Researcher: How does a nanobody grip a site where greasy helix and strand side chains lie beside polar loops? It has to cover the hydrocarbon without burying polar groups unpartnered. The target is 3-dehydroquinate synthase from an unclassified Clostridium, possibly just one domain of it.

Target sequence: MKISFIKYEKDYQIPKLLGMNIEEIKEPEEIDNKIEELKKQKYTTIVIPNELASFSQDIISKYKYDPTLNIIIIPSKDN

Starting nanobody: QVQLQESGGGLVQAGGSLRLSCAASGSISSINVLGWYRQAPGKLRELVAAINRGGETVYADSVKGRFTISRDNAKNTVYLQMNSLKAEDTAVYYCNAFRFTPYNARLYWGQGTQVTVSS

The two are predicted to dock like this:
Amino acid sequence: MKISFIKYEKDYQIPKLLGMNIEEIKEPEEIDNKIEELKKQKYTTIVIPNELASFSQDIISKYKYDPTLNIIIIPSKDN
Amino acid sequence: QVQLQESGGGLVQAGGSLRLSCAASGSISSINVLGWYRQAPGKLRELVAAINRGGETVYADSVKGRFTISRDNAKNTVYLQMNSLKAEDTAVYYCNAFRFTPYNARLYWGQGTQVTVSS
């Protein structure tokens, strides 16, 4: 399994505690393209903070029943 | 499947102490992080503390120096020692597990335990 976290502006404690790969986006609207890019790089699990979930609804719906990509949303305050 | 069972919540006076426990059961060998989040009414759920397999810890700034997370690997239990409790610590405390398998990663949540700090 290959896992990456995606961040925007903030640093997050849980991804650092786990030593996850961390990808940064410069604007929240880039989230869908970043997820597709990571999927092409063979990432199978993408972790995003709750504050980005509203920008990723299209891609969450796209992969909802697709076993090749798992999108996990975590609570983001002070993480 | 992972089941998380919290205990130890209750009513305590300001300045007092409580110890929360969270027992993990089921497919627990691949749990990578165990932790505590809390949620007060009308507020977002926030990280309180977490611990990984290697014993490394992280804490919210608001609880540093007052709270200590620890893990008993033999019992598959995580503890939160809460000292010098304040009214703003009043919340439902949720145990959380981040579990990785060769095939998937998942978050698991307990049902929560109420902590109420009174003057």

Modeller: Every structure and outcome here is a computed view of the interface, and none is measured. Numbering is sequential along each chain, not by an antibody scheme. At the start, binder Val33, Leu47, Asn52, Val58 and Tyr59 meet the target helix bearing Gln13, Ile14, Leu17 and Leu18. CDR3 spans target Met1, Leu18, Asn70, Ile72 and Ile74, while the framework reaches loop residues Pro75 and Lys77. Each candidate is compared with its parent, the best design so far.

Researcher: What do N104S and L107I do in CDR3?

Modeller: They are predicted to be neutral, so the parent stays. Ser104 gives up the hydrogen bond from Asn104 to target Asn70 and only grazes Met1. Ile107 covers target Ile72 and Ile74 as leucine does, as expected of an isomer. That hydrogen bond seems dispensable, unless small packing changes elsewhere compensate.

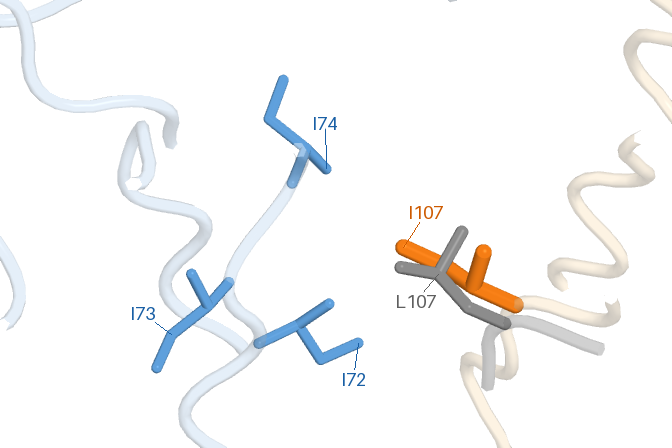
L107I beside target Ile72, Ile73 and Ile74, with the old side chain gray, the new one orange and target residues blue. Dashes in these pictures mark polar contacts in a single prediction; the text goes by what most predictions agree on, which may be fewer bonds.

Researcher: And F100L with P102Q, in the same loop?

Modeller: This candidate scores above the parent and replaces it. Phe100 lies against target Met1, Ile3 and Leu18, whereas the smaller Leu100 keeps only Met1. Pro102 just brushes Met1, but Gln102 forms a backbone-to-backbone hydrogen bond with it. The loop may settle more comfortably despite the reduced packing, though neither substitution is tested alone.

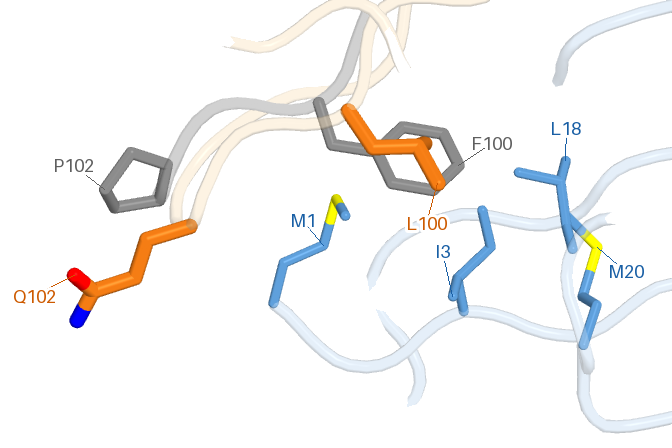
F100L and P102Q with target Met1, Ile3, Leu18 and Met20.

Researcher: What about I51L in CDR2, with L100F restoring the ring?

Modeller: Predicted binding is much weaker, and no reliable pose emerges. In the parent, Ile51 hardly reaches target Leu17 and Leu100 rests on Met1. Since the starting design accommodates Phe100, altered branching at 51 may be disturbing CDR2, but the ring could also suit the Gln102 loop poorly.

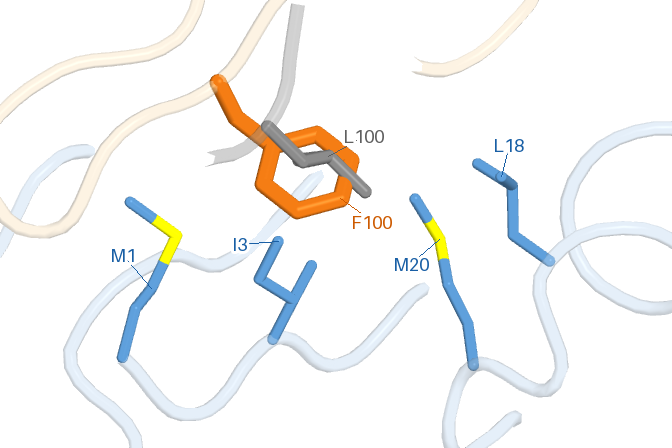
L100F near target Met1, Ile3, Leu18 and Met20.

Researcher: How do N32D in CDR1 and Y103N in CDR3 fare?

Modeller: They are inferior by the score. Asp32 presses on target Leu18, which Asn32 only skims, while position 103 stays at the fringe of Met1. A carboxylate against hydrocarbon may pay for shedding water without gaining a partner, although losing the tyrosine ring could matter too.

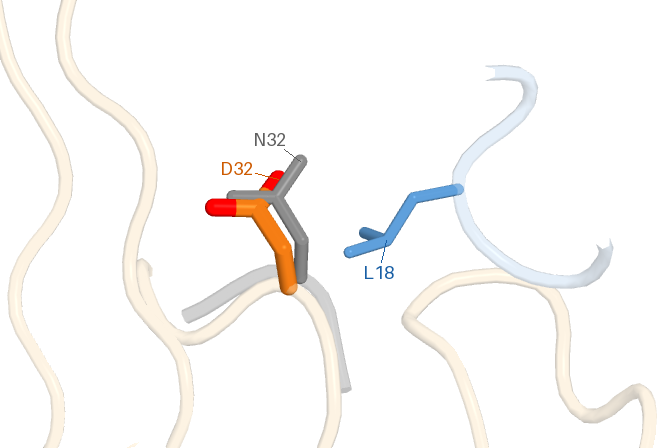
N32D next to target Leu18.

Researcher: Suppose V58Q in CDR2 comes with Q102F in CDR3.

Modeller: The predicted effect is strongly negative, with the binder's placement uncertain. The parent's Val58 sits against target Gln13 and Leu17, and a longer, polar glutamine may fit there badly. Phe102 also adds bulk where the backbone bonds to target Met1. Either could be responsible.

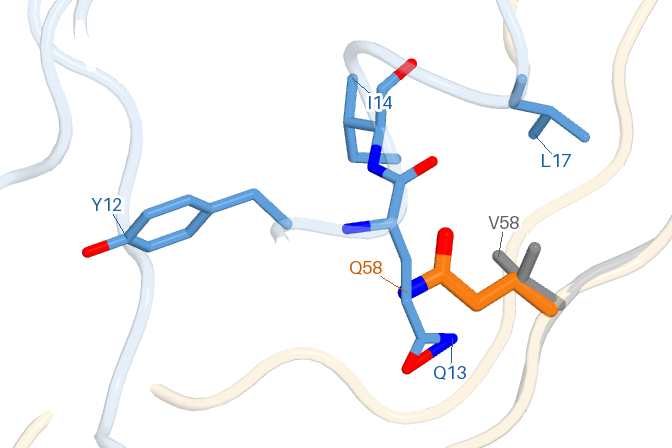
V58Q overlaid on the parent's pose, with target Tyr12, Gln13, Ile14 and Leu17.

Researcher: What happens with N32Y and V58L?

Modeller: The candidate scores far below the parent and has no dependable pose. Tyrosine puts a large ring where Asn32 just reaches target Leu18. Leucine keeps position 58 greasy but extends farther than the valine lying on Gln13 and Leu17. Crowding along the target helix is a plausible inference.

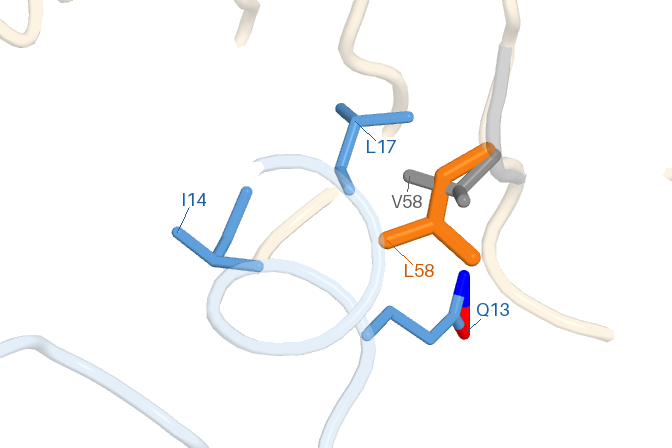
V58L laid onto the parent's pose beside target Gln13, Ile14 and Leu17.

Researcher: And removing side chains with Y103G and N104G?

Modeller: That is predicted to be deleterious. Position 103 loses its faint touch on target Met1, and Gly104 exchanges the Asn70 hydrogen bond for glancing contacts with Met1, Thr45 and Asn70. Binder Gln102 also loses its backbone bond to Met1. Adjacent glycines may make CDR3 floppier and costlier to order.

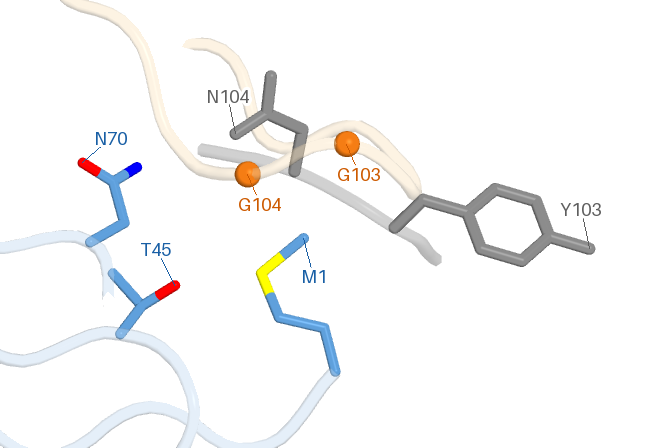
Y103G and N104G with target Met1, Thr45 and Asn70.

Researcher: How does V58I do alongside F98Y in CDR3?

Modeller: It scores below the parent. Ile58 adds target Ile14 to valine's contacts with Gln13 and Leu17, and Tyr98 adds Ile14 to phenylalanine's contact with Leu18. Yet binder Tyr59, Gln102 and Ala105 lose their backbone hydrogen bonds to target Gln13, Met1 and Asn70, respectively. The extra bulk may nudge the surfaces out of register.

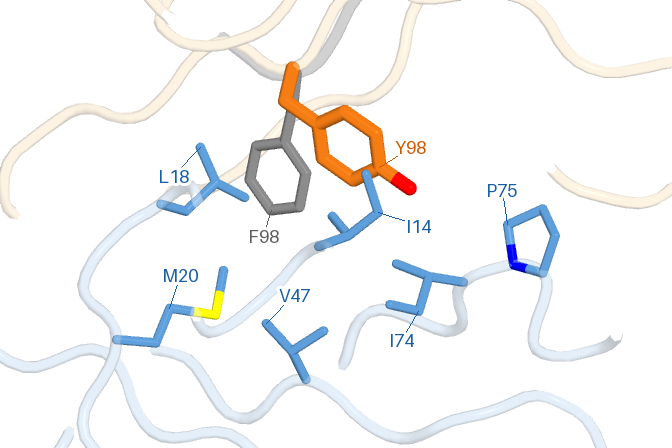
F98Y among target Ile14, Leu18, Met20, Val47, Ile74 and Pro75.

Researcher: What comes of Y59Q in CDR2 and A105N in CDR3?

Modeller: Predicted binding is far weaker, without a trustworthy pose. The parent's Tyr59 makes a backbone hydrogen bond to target Gln13, while Ala105 lies on Met1 and makes one to Asn70. Such bonds can survive a substitution in principle, but asparagine may need more room than alanine, and the tyrosine ring may support its own backbone.

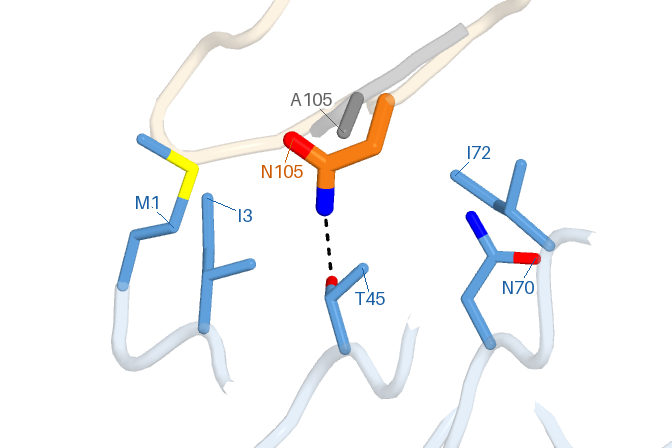
A105N near target Met1, Ile3, Thr45, Asn70 and Ile72.

Researcher: What about Y59F with F98L?

Modeller: This pair is greatly inferior by the score, and its docking is unresolved. Phe59 removes only a hydroxyl from the residue bonding to target Gln13. Leu98 replaces the flat ring resting on target Leu18 and may fill that greasy space less well, though the hydroxyl's role remains untested on its own.

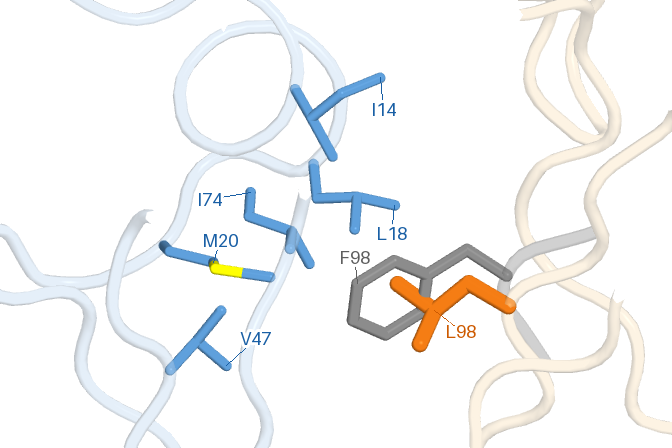
F98L with target Ile14, Leu18, Met20, Val47 and Ile74.

Researcher: How do Q102P and N104R compare with the parent?

Modeller: They score about level with it, and are not carried forward. Pro102 retains the backbone bond to target Met1, presumably through its carbonyl, as proline has no amide hydrogen. Arg104 leans on target Asn70 in place of asparagine's hydrogen bond. So that backbone bond needs no glutamine, and position 104 again tolerates a different polar residue.

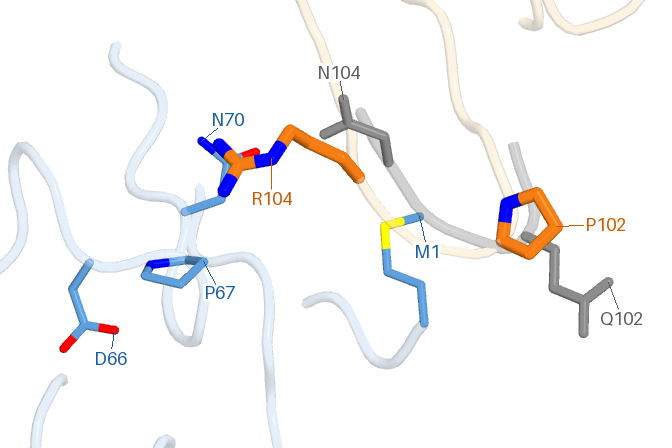
Q102P and N104R with target Met1, Asp66, Pro67 and Asn70.

Researcher: What follows from N32S and L107Y?

Modeller: The candidate is far superior by the score and becomes the parent. Ser32 only skims target Leu18, like asparagine. Leu107 covers target Ile72 and Ile74, whereas Tyr107 stretches along Ile74, Pro75, Ser76 and Lys77. The pose shifts: binder Arg45 gains a backbone hydrogen bond to target Lys77, Tyr37 moves from Pro75 to Lys77, and Val33 picks up Ile14. Binder Glu46 and Leu47 release Lys77 and Ile14, respectively. A broad ring with a polar tip plausibly suits this partly polar loop, although serine may share the credit.

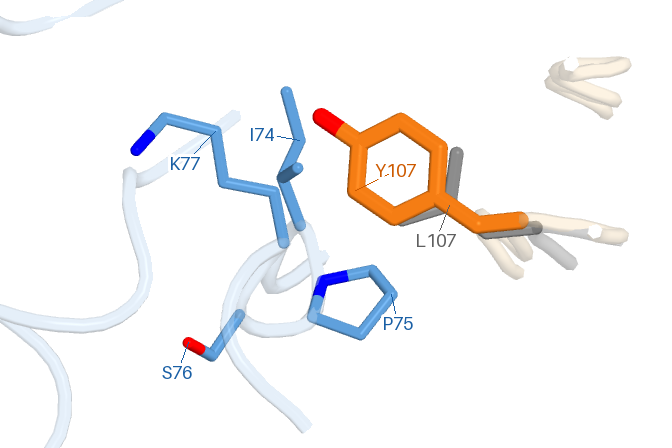
L107Y along target Ile74, Pro75, Ser76 and Lys77, with the earlier binder overlaid on the new pose.

Researcher: And F98W with T101Y, both in CDR3?

Modeller: Their predicted effect is negative. Trp98 adds target Met20 to the Ile14, Leu18 and Ile74 that Phe98 now covers. Position 101 trades a light touch on Ile72 for one on Ile3. The pose moves, and despite some new contacts, binder Tyr37 and Arg45 let go of target Lys77, and Val33 of Ile14. The larger rings may lever the framework away from the loop.

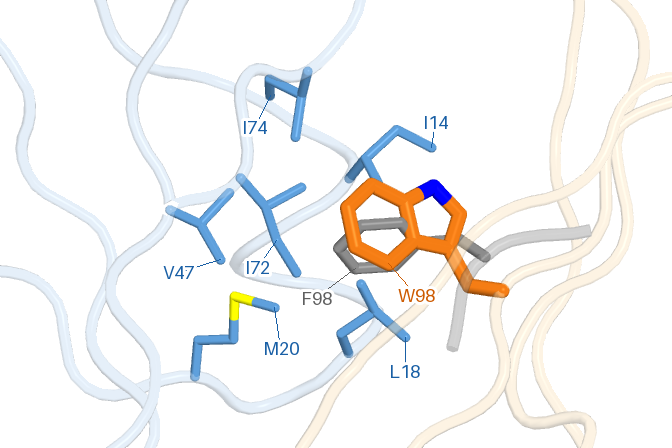
F98W with target Ile14, Leu18, Met20, Val47, Ile72 and Ile74, the parent overlaid on the candidate's pose.

Researcher: What do N52T in CDR2 and Y103R do?

Modeller: They are predicted to be strongly deleterious. Thr52 still touches target Leu17 but lacks the hydrogen bond that Asn52 makes to its backbone, perhaps because threonine is too short. Arg103 scarcely meets target Asn70, on which Tyr103 rests in this parent. The backbone bonds from binder Arg45 to Lys77 and Tyr59 to Gln13 also disappear.

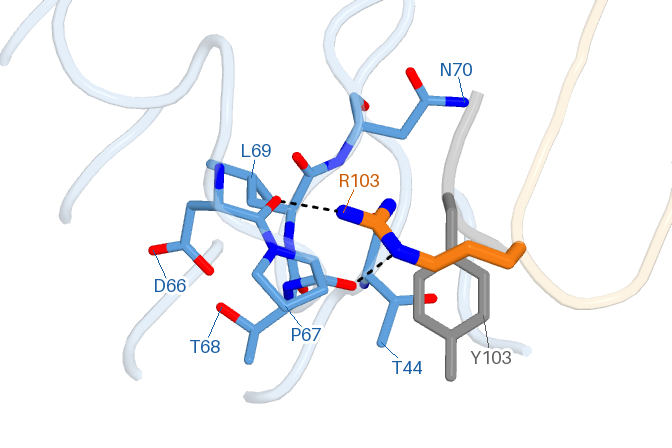
Y103R near target Thr44, Asp66, Pro67, Thr68, Leu69 and Asn70, with the parent superimposed on the candidate's pose.

Researcher: Where does N104F with Y107P land?

Modeller: It scores far below the parent, with no convincing pose. Asn104 now only grazes target Ile72, so it has little contact to lose. Proline removes the ring lying along target Ile74 through Lys77 and constrains the binder's backbone. That seems the likelier cause, though the bulk of Phe104 may contribute.

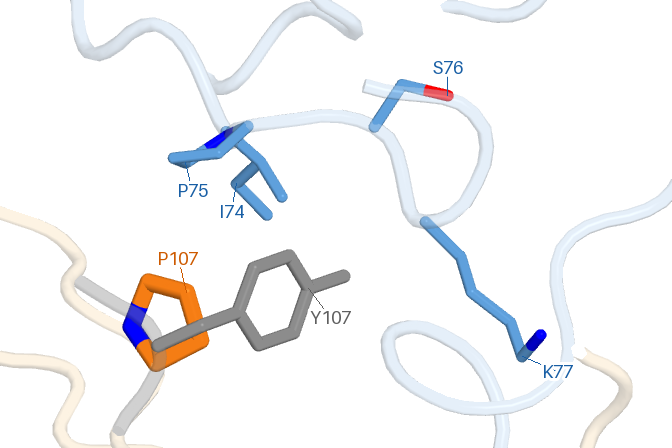
Y107P beside target Ile74, Pro75, Ser76 and Lys77.

Researcher: And S32N together with Y107E?

Modeller: Predicted binding is much weaker. Asn32 brushes target Leu18 just as serine does. Glu107 forms a salt bridge with target Lys77 and keeps Pro75, but abandons Ile74 and Ser76, while binder Tyr59 loses its bond to Gln13. An ion pair competing with water may be poor compensation for the ring's coverage, though the change at 32 clouds that reading.

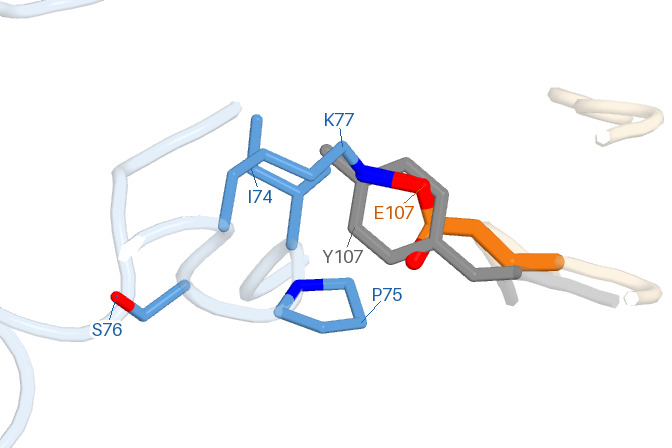
Y107E with target Ile74, Pro75, Ser76 and Lys77.

Researcher: What about V58D with F98L?

Modeller: The candidate is far inferior by the score and cannot be placed reliably. Aspartate brings a charge to where Val58 meets target Gln13 and Leu17, and leucine removes the ring spanning Ile14, Leu18 and Ile74. Both could weaken the hydrophobic packing, and their effects cannot be separated.

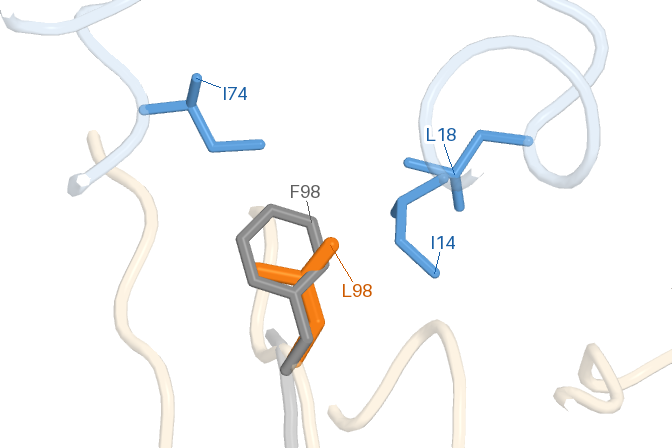
F98L beside target Ile14, Leu18 and Ile74.

Researcher: Which design is best overall?

Modeller: The one carrying N32S, F100L, P102Q and L107Y. It scores far above the start, and its predicted interface is moderately confident.

Final nanobody: QVQLQESGGGLVQAGGSLRLSCAASGSISSISVLGWYRQAPGKLRELVAAINRGGETVYADSVKGRFTISRDNAKNTVYLQMNSLKAEDTAVYYCNAFRLTQYNARYYWGQGTQVTVSS

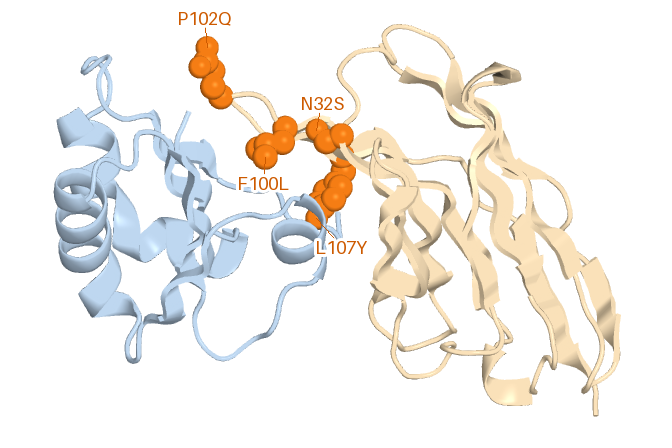
The whole final complex, with the target pale blue, the binder pale orange and side chains that differ from the start as orange spheres.

Researcher: So what does this target want from a binder?

Modeller: The predictions favor a grip on both the helix and the Ile74 to Lys77 loop. On the helix, they favor compact hydrophobes at binder positions 33 and 58, Asn52 bonding to the backbone of target Leu17, and Tyr59 making a backbone bond to Gln13. Phe98 bridges target Ile14, Leu18 and Ile74, while Leu100 covers Ile72, the small Ala105 meets Ile74, and Tyr103 rests on Asn70. Along the loop, they favor an aromatic Tyr107, with framework Tyr37, Arg45 and Trp109 gathered around target Lys77.

They disfavor bulk or negative charge at binder position 32, larger or polar residues at 58, resizing Phe98, paired glycines in CDR3, and proline or glutamate at 107. These preferences are inferred from paired substitutions, and they suggest that extra contacts are seldom worth disturbing the backbone hydrogen bonds.